A nanobody against Mycobacterium 4-hydroxybenzoyl-CoA thioesterase

The surface that the binder covers on this thioesterase is formed by two helical stretches, with neighboring loops and strands.

Target sequence: MHYEYAVSPDWLTTTSRPHPLRCALSVYPLVETKEARYGDMDVNGHLNHLALEALHEDARARINEQYVPGTYDPTNRALRLVTSQNVVHFLAEAFWPATIKVGIGIGGVGRSSVVVSSGLFLNDRCLSVCDMTLVLVGDMGPLAFPDYNRELMRKLLLRLR

Starting nanobody: EVQLVESGGGLVQPGGSLRLSCAASGFTFDNYAMSWVRQAPGKGLEWVATIITIINERDYVDSVKGRFTISRDNAKKSLYLQMNSLRAEDTAVYYCARGVPLFNRFDYRGQGTLVTVSS

A model of the two together, with the target as the first chain:
Amino acid sequence: MHYEYAVSPDWLTTTSRPHPLRCALSVYPLVETKEARYGDMDVNGHLNHLALEALHEDARARINEQYVPGTYDPTNRALRLVTSQNVVHFLAEAFWPATIKVGIGIGGVGRSSVVVSSGLFLNDRCLSVCDMTLVLVGDMGPLAFPDYNRELMRKLLLRLR
Amino acid sequence: EVQLVESGGGLVQPGGSLRLSCAASGFTFDNYAMSWVRQAPGKGLEWVATIITIINERDYVDSVKGRFTISRDNAKKSLYLQMNSLRAEDTAVYYCARGVPLFNRFDYRGQGTLVTVSS
Repeated sequence: MHYEYAVSPDWLTTTSRPHPLRCALSVYPLVETKEARYGDMDVNGHLNHLALEALHEDARARINEQYVPGTYDPTNRALRLVTSQNVVHFLAEAFWPATIKVGIGIGGVGRSSVVVSSGLFLNDRCLSVCDMTLVLVGDMGPLAFPDYNRELMRKLLLRLR
Repeated sequence: EVQLVESGGGLVQPGGSLRLSCAASGFTFDNYAMSWVRQAPGKGLEWVATIITIINERDYVDSVKGRFTISRDNAKKSLYLQMNSLRAEDTAVYYCARGVPLFNRFDYRGQGTLVTVSS
């Protein structure tokens, strides 16, 4: 037996594991309920990872339109919220039919960036967590959010208790 | 398609009260934070208040705190602004807007409702 696994150094990859507290519905200030669809099952008989990401995306779209300042200025289309990173963890399987609770909040507030954070839950079991980093950009690159907007976003931060 | 129709403005004496209403249609009202903005004569738009119902949060510009109360009725797809202890500097056209403001930019669609506070 002379062959050993070659592994990449962990500094070469960009993976991380979610903090265990992300797997508690109570950390999310906003909670919605969604029904899984029969057509979202994969060949293995469980909801596929694209269906789980679609639940994260739908929750983000609703929150981004309402609570995360964005590009909804009809008089100036130069301002944009652009995605710089999307990290999704798939932690457990689910099968149709399923009533899924979607927890939504803000994971972090930077000078020109915001992290929108979500978790998917079935019967108190965490199926998936997601963090999407959005950057406010104008014509000359990243723009700082005004202090007022950052303060509003801080009211939607994930809650530790 | 998206419509926001303001009403309830008028002429009022300093110290008086008015209640503004906004009727919304063409979108899923419950899914949006809602704001009031105003434009005084010859001035730019100023954010007044925002309501984020899901977290039971209301926020106001400092100059109206304690005098104005924002509220909403999701069943009627309506937004309200109760304005008490009105001052001359509150004279403006008031607009209902979707979402939160960014750089004094707002998603408003209506003609607004004029509030005049005469001294």

All structures and binding effects here are computed, not measured. Numbering is sequential along each chain, and CDR1 to CDR3 are the binder's recognition loops. Each mutant is made from, and compared with, the best design so far, called the template, which changes only when a mutant improves on it.

The P101→L, F106→Y mutant is predicted to bind about as the template does. In CDR3, leucine keeps proline's backbone hydrogen bond to target N149 but loses its packing against target Y148. Position 106 makes no lasting contact either way. Neither replacement is kept.

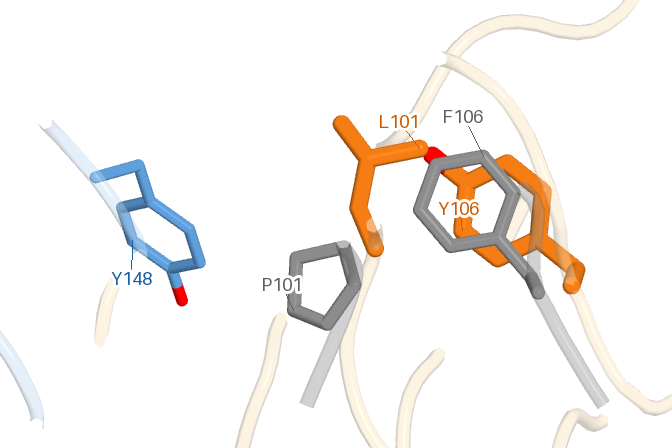
P101→L and F106→Y with target Y148, showing old side chains gray, new ones orange and target residues blue. Throughout, dashed lines are the polar contacts of just the one model drawn; the text counts only contacts that most of the models share.

If I52→T, I54→V and V100→N are applied, predicted binding goes down. The original side chains rest against target Y67, L30 and L152, respectively. The mutant cannot be placed reliably, so lost hydrophobic contact is only a plausible cause.

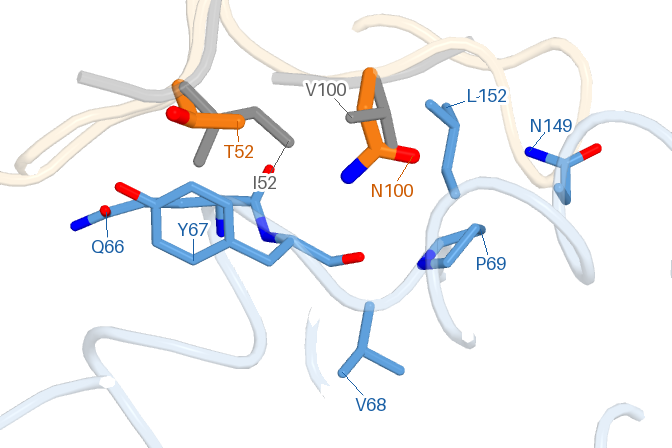
V100→N and I52→T overlaid on the template's pose, near target Y67 and L152.

In the I52→V, I55→G mutant, the binder's modelled hold is stronger. In CDR2, V52 touches target Q66 and L152 as well as Y67, while G55 gives up packing on target K155 and L156. Binder F103 gains a backbone bond to target Y148. Smaller residues may let the binder settle differently. This becomes the template.

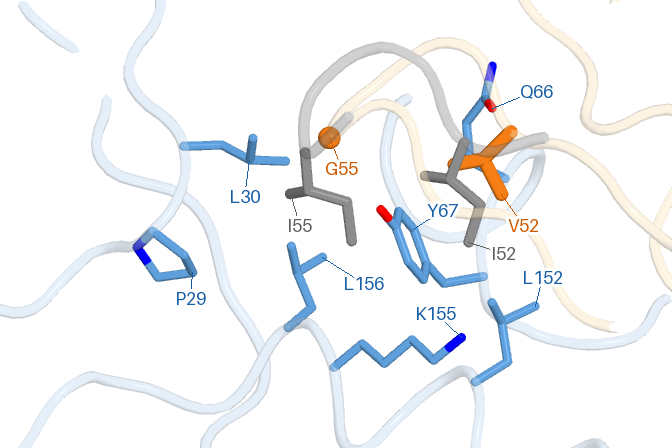
I52→V and I55→G with target Q66, Y67, L152 and K155.

The V52→Q, G55→V mutant is expected to bind less avidly. Q52 retains only target L152, and V55 meets target K155. New hydrogen bonds from binder R98 and D107 to target T71 apparently fail to offset the losses, which include binder F103's bond to target Y148.

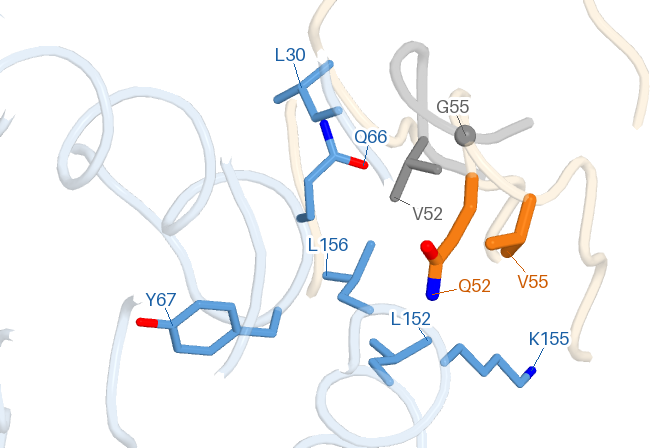
V52→Q and G55→V with target Y67, L152 and K155.

With T53→N and R105→G applied, predicted binding falls sharply, and no dependable pose emerges. Template T53 makes a backbone bond to target Q66, while R105 forms a salt bridge with target D73 and lies against target N76 and L79. Losing that long side chain may contribute.

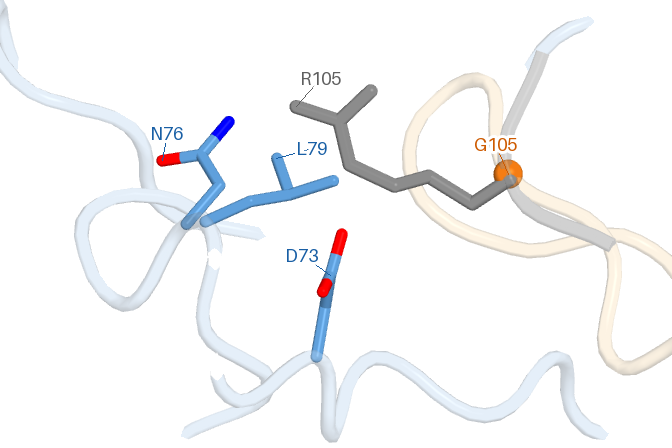
R105→G overlaid on the template's pose, near target D73, N76 and L79.

In the E57→R, V100→A, F103→Y mutant, the computed hold is far weaker and the placement uncertain. Arginine reverses a charge paired with target K155, alanine shortens a side chain touching target Y67 and L152, and tyrosine adds a hydroxyl to the ring against target L79, L136 and P146. Any could be responsible.

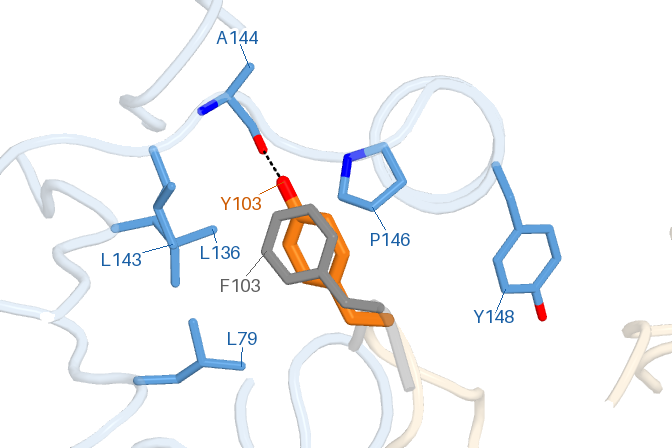
F103→Y with target L79, L136 and P146.

The R58→Q, P101→Y mutant is predicted to bind much like the template. The backbone bonds from these positions to target K155 and N149 survive. Y101 adds packing on target Y148 without evident benefit, and the template stays.

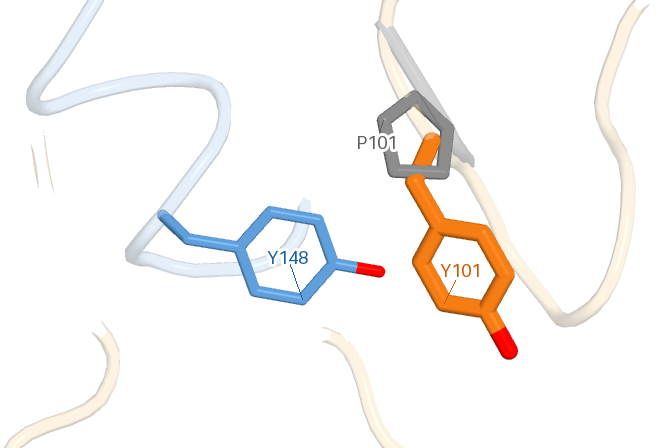
P101→Y beside target Y148.

If A33→G, V52→I and I54→F are introduced, expected binding drops steeply, leaving no trustworthy pose. All three template residues touch target Q66. The starting design accommodates I52, so suspicion leans toward glycine's flexibility or phenylalanine's bulk.

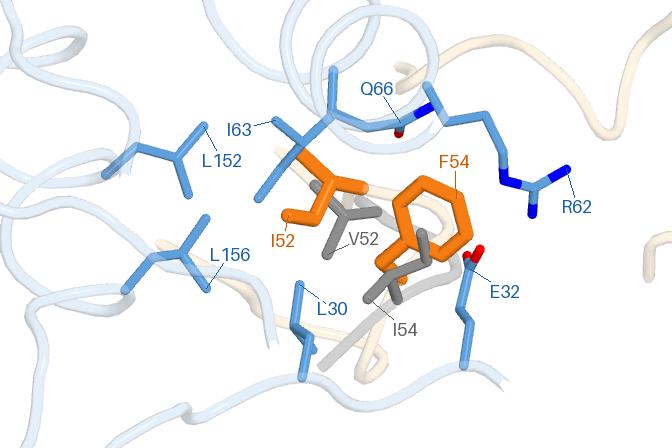
I54→F and V52→I with target L30, R62 and Q66.

In the Y32→V, D59→S, V100→I mutant, the predicted hold is essentially unchanged. Position 32 releases target E65, S59 meets target L152, and I100 trades target P69 for Q66 and Y148. Gains and losses may cancel, and nothing is carried forward.

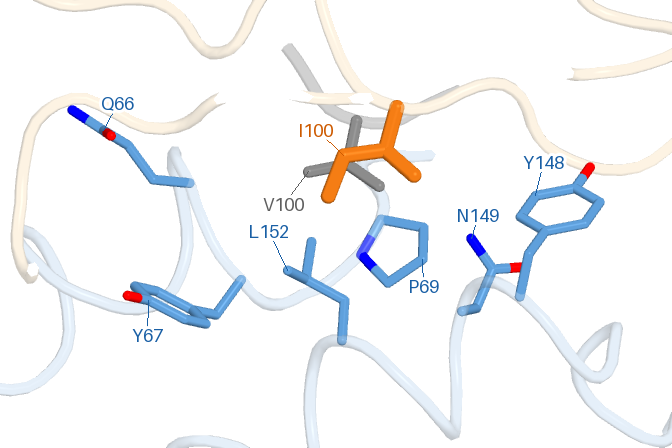
V100→I with target Q66, Y148 and L152.

The A33→G, E57→R, F103→N mutant is expected to bind far less avidly, with no settled placement. It removes a methyl group from beside target Q66, reverses the charge facing target K155, and swaps the ring against target L79 and P146 for a polar amide. These effects cannot be separated.

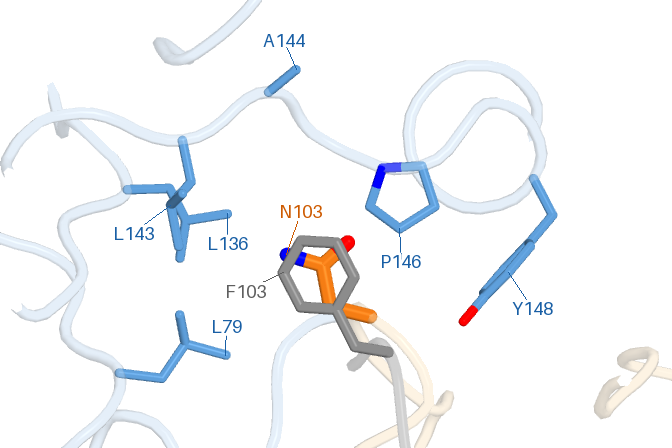
F103→N with target L79, L136 and P146.

If N31→R, T50→W and V52→Q are applied, predicted binding rises greatly. In CDR1, R31 keeps the backbone bond to target Q66 and adds another, plus packing, with target R62. Where threonine only grazes target L152, the broad ring of W50 covers target L152 and K155. Binder D59 also gains packing on that lysine, while Q52 largely withdraws. The contacts point to R31 and W50, though neither is tested alone. All three replacements enter the template.

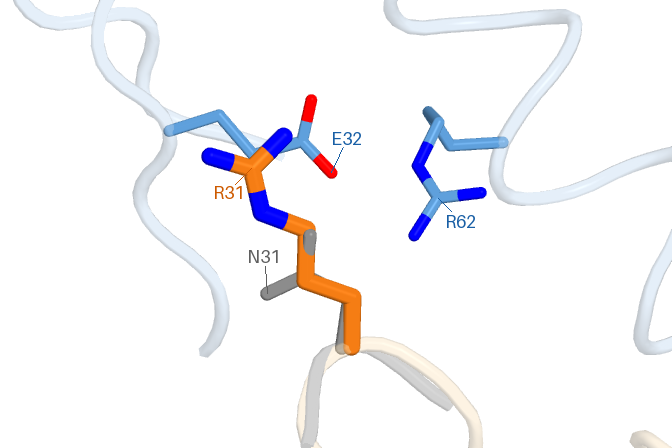
N31→R near target E32 and R62, with the old binder overlaid on the new pose.

In the R31→N, L102→Y mutant, the modelled hold is far weaker and the pose unresolved. The reversion removes the arginine lying against target R62. Binder L102 nestles among target V68, P69, L79, L136 and P146, where tyrosine may be too large.

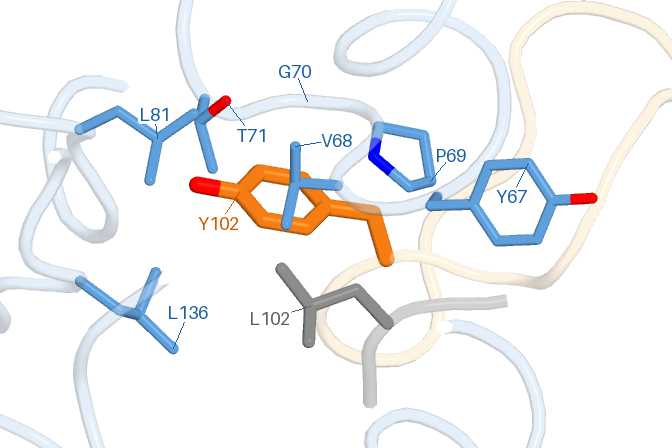
L102→Y overlaid on the template's pose, near target V68, P69 and L136.

The D59→W, F103→V mutant is predicted to bind much less avidly and cannot be positioned with confidence. Tryptophan cannot reproduce aspartate's salt bridge to target K155, and valine probably falls short of target L79, L143 and P146.

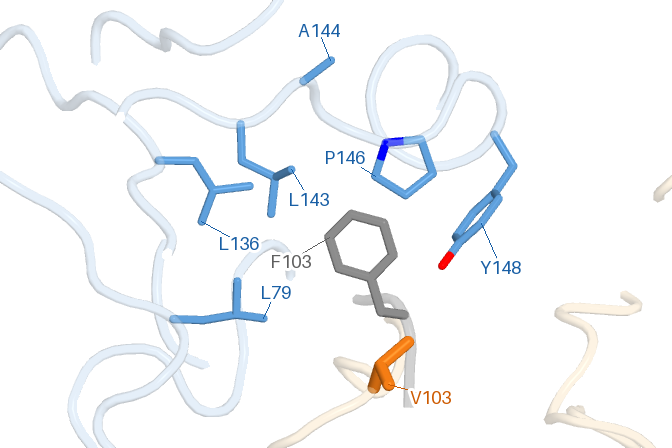
F103→V overlaid on the template's pose, near target L79, L143 and P146.

With R31→Y, D59→N and G99→A applied, computed binding plunges, without a reliable pose. The arginine against target R62 and the charge paired with target K155 both disappear. Binder G99 only brushes target Q66, so contacts say little about its role.

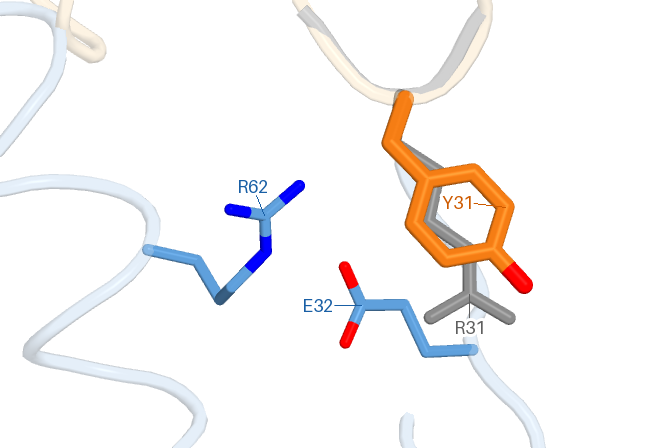
R31→Y overlaid on the template's pose, near target E32 and R62.

In the D59→Y, G99→R, F103→V mutant, the predicted hold is much weaker and the arrangement unclear. Binder D59's charge and F103's ring are again removed, and arginine may crowd the start of CDR3.

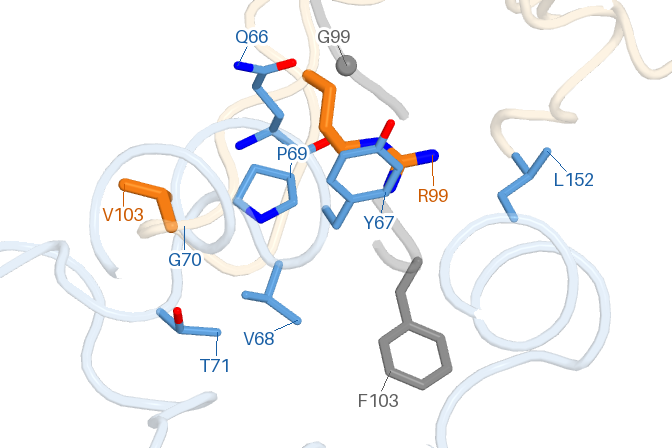
F103→V and G99→R overlaid on the template's pose, near target Q66 to T71.

The R31→Y, G99→D mutant is expected to bind far less avidly, with no credible pose. Binder D59 remains this time, suggesting that altered packing at target R62, a need for glycine's backbone freedom, or both can account for a large loss.

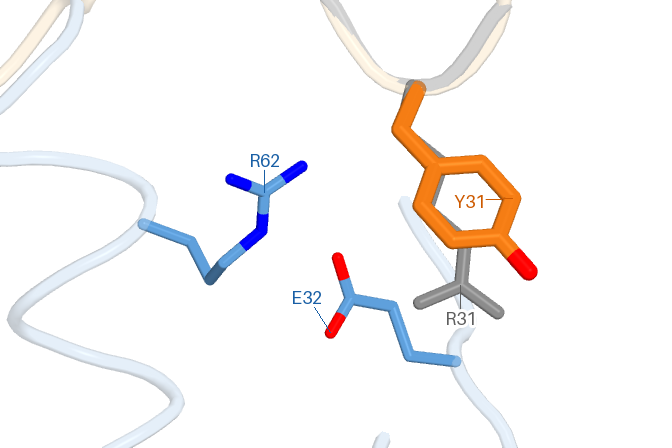
R31→Y superimposed on the template's pose, beside target E32 and R62.

If Y32→T and R105→W are applied, predicted binding falls heavily and placement becomes doubtful. Template Y32 hydrogen-bonds to target E65, and R105 to target G70 and N76. An earlier template tolerates V32 alongside other replacements, which tentatively implicates the lost arginine.

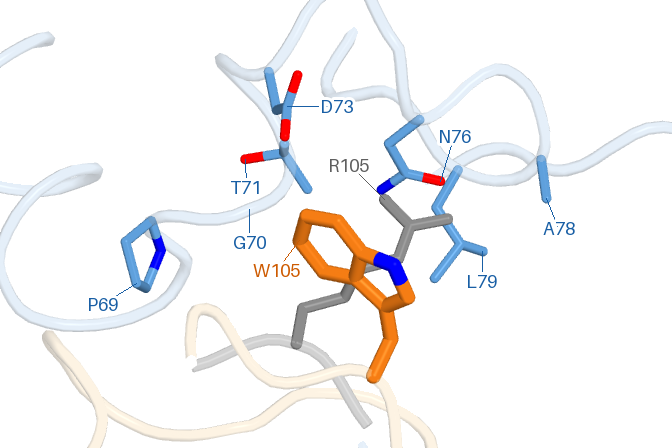
R105→W with target G70, N76 and L79.

In the L102→F, F103→W mutant, the computed hold is far weaker, and no pose is convincing. Both original residues press against target L79 and P146. The replacements are hydrophobic but larger, suggesting that room is limited.

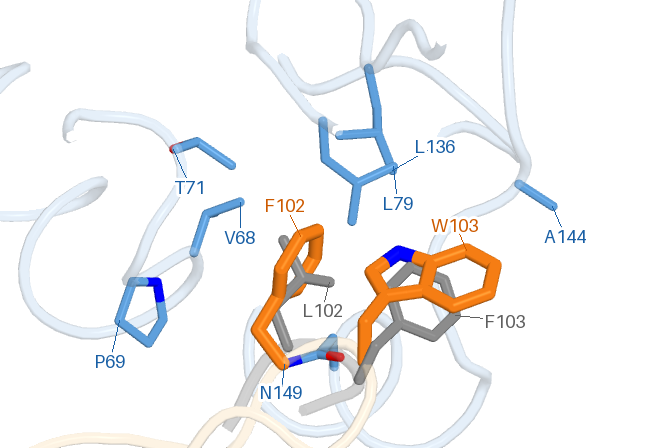
L102→F and F103→W with target P69, L79 and L136.

The best design carries N31→R, T50→W, I52→Q and I55→G. It is predicted to bind far better than the start, with moderate confidence in the modelled interface.

Final nanobody: EVQLVESGGGLVQPGGSLRLSCAASGFTFDRYAMSWVRQAPGKGLEWVAWIQTIGNERDYVDSVKGRFTISRDNAKKSLYLQMNSLRAEDTAVYYCARGVPLFNRFDYRGQGTLVTVSS

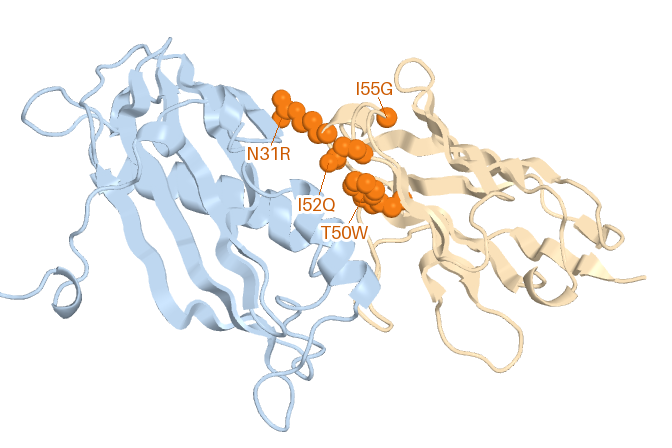
The final complex, with the target pale blue, the binder pale orange and side chains changed from the start as orange spheres.

The predictions favor a binder that sets L102 and F103 into the hydrophobic patch around target L79 and P146, with binder R105 hydrogen-bonding to the loop beside it. They favor a broad aromatic at binder position 50 and an acid at 59 over target L152 and K155, an aliphatic residue at 100 against target Y67, and binder R31 and Y32 along target R62, E65 and Q66. Binder positions 58, 101 and 106 appear tolerant. The predictions disfavor enlarging binder L102, resizing F103 or making it polar, reversing the charge of E57, and replacing G99 or R105, although each lesson rests on replacements made in combination.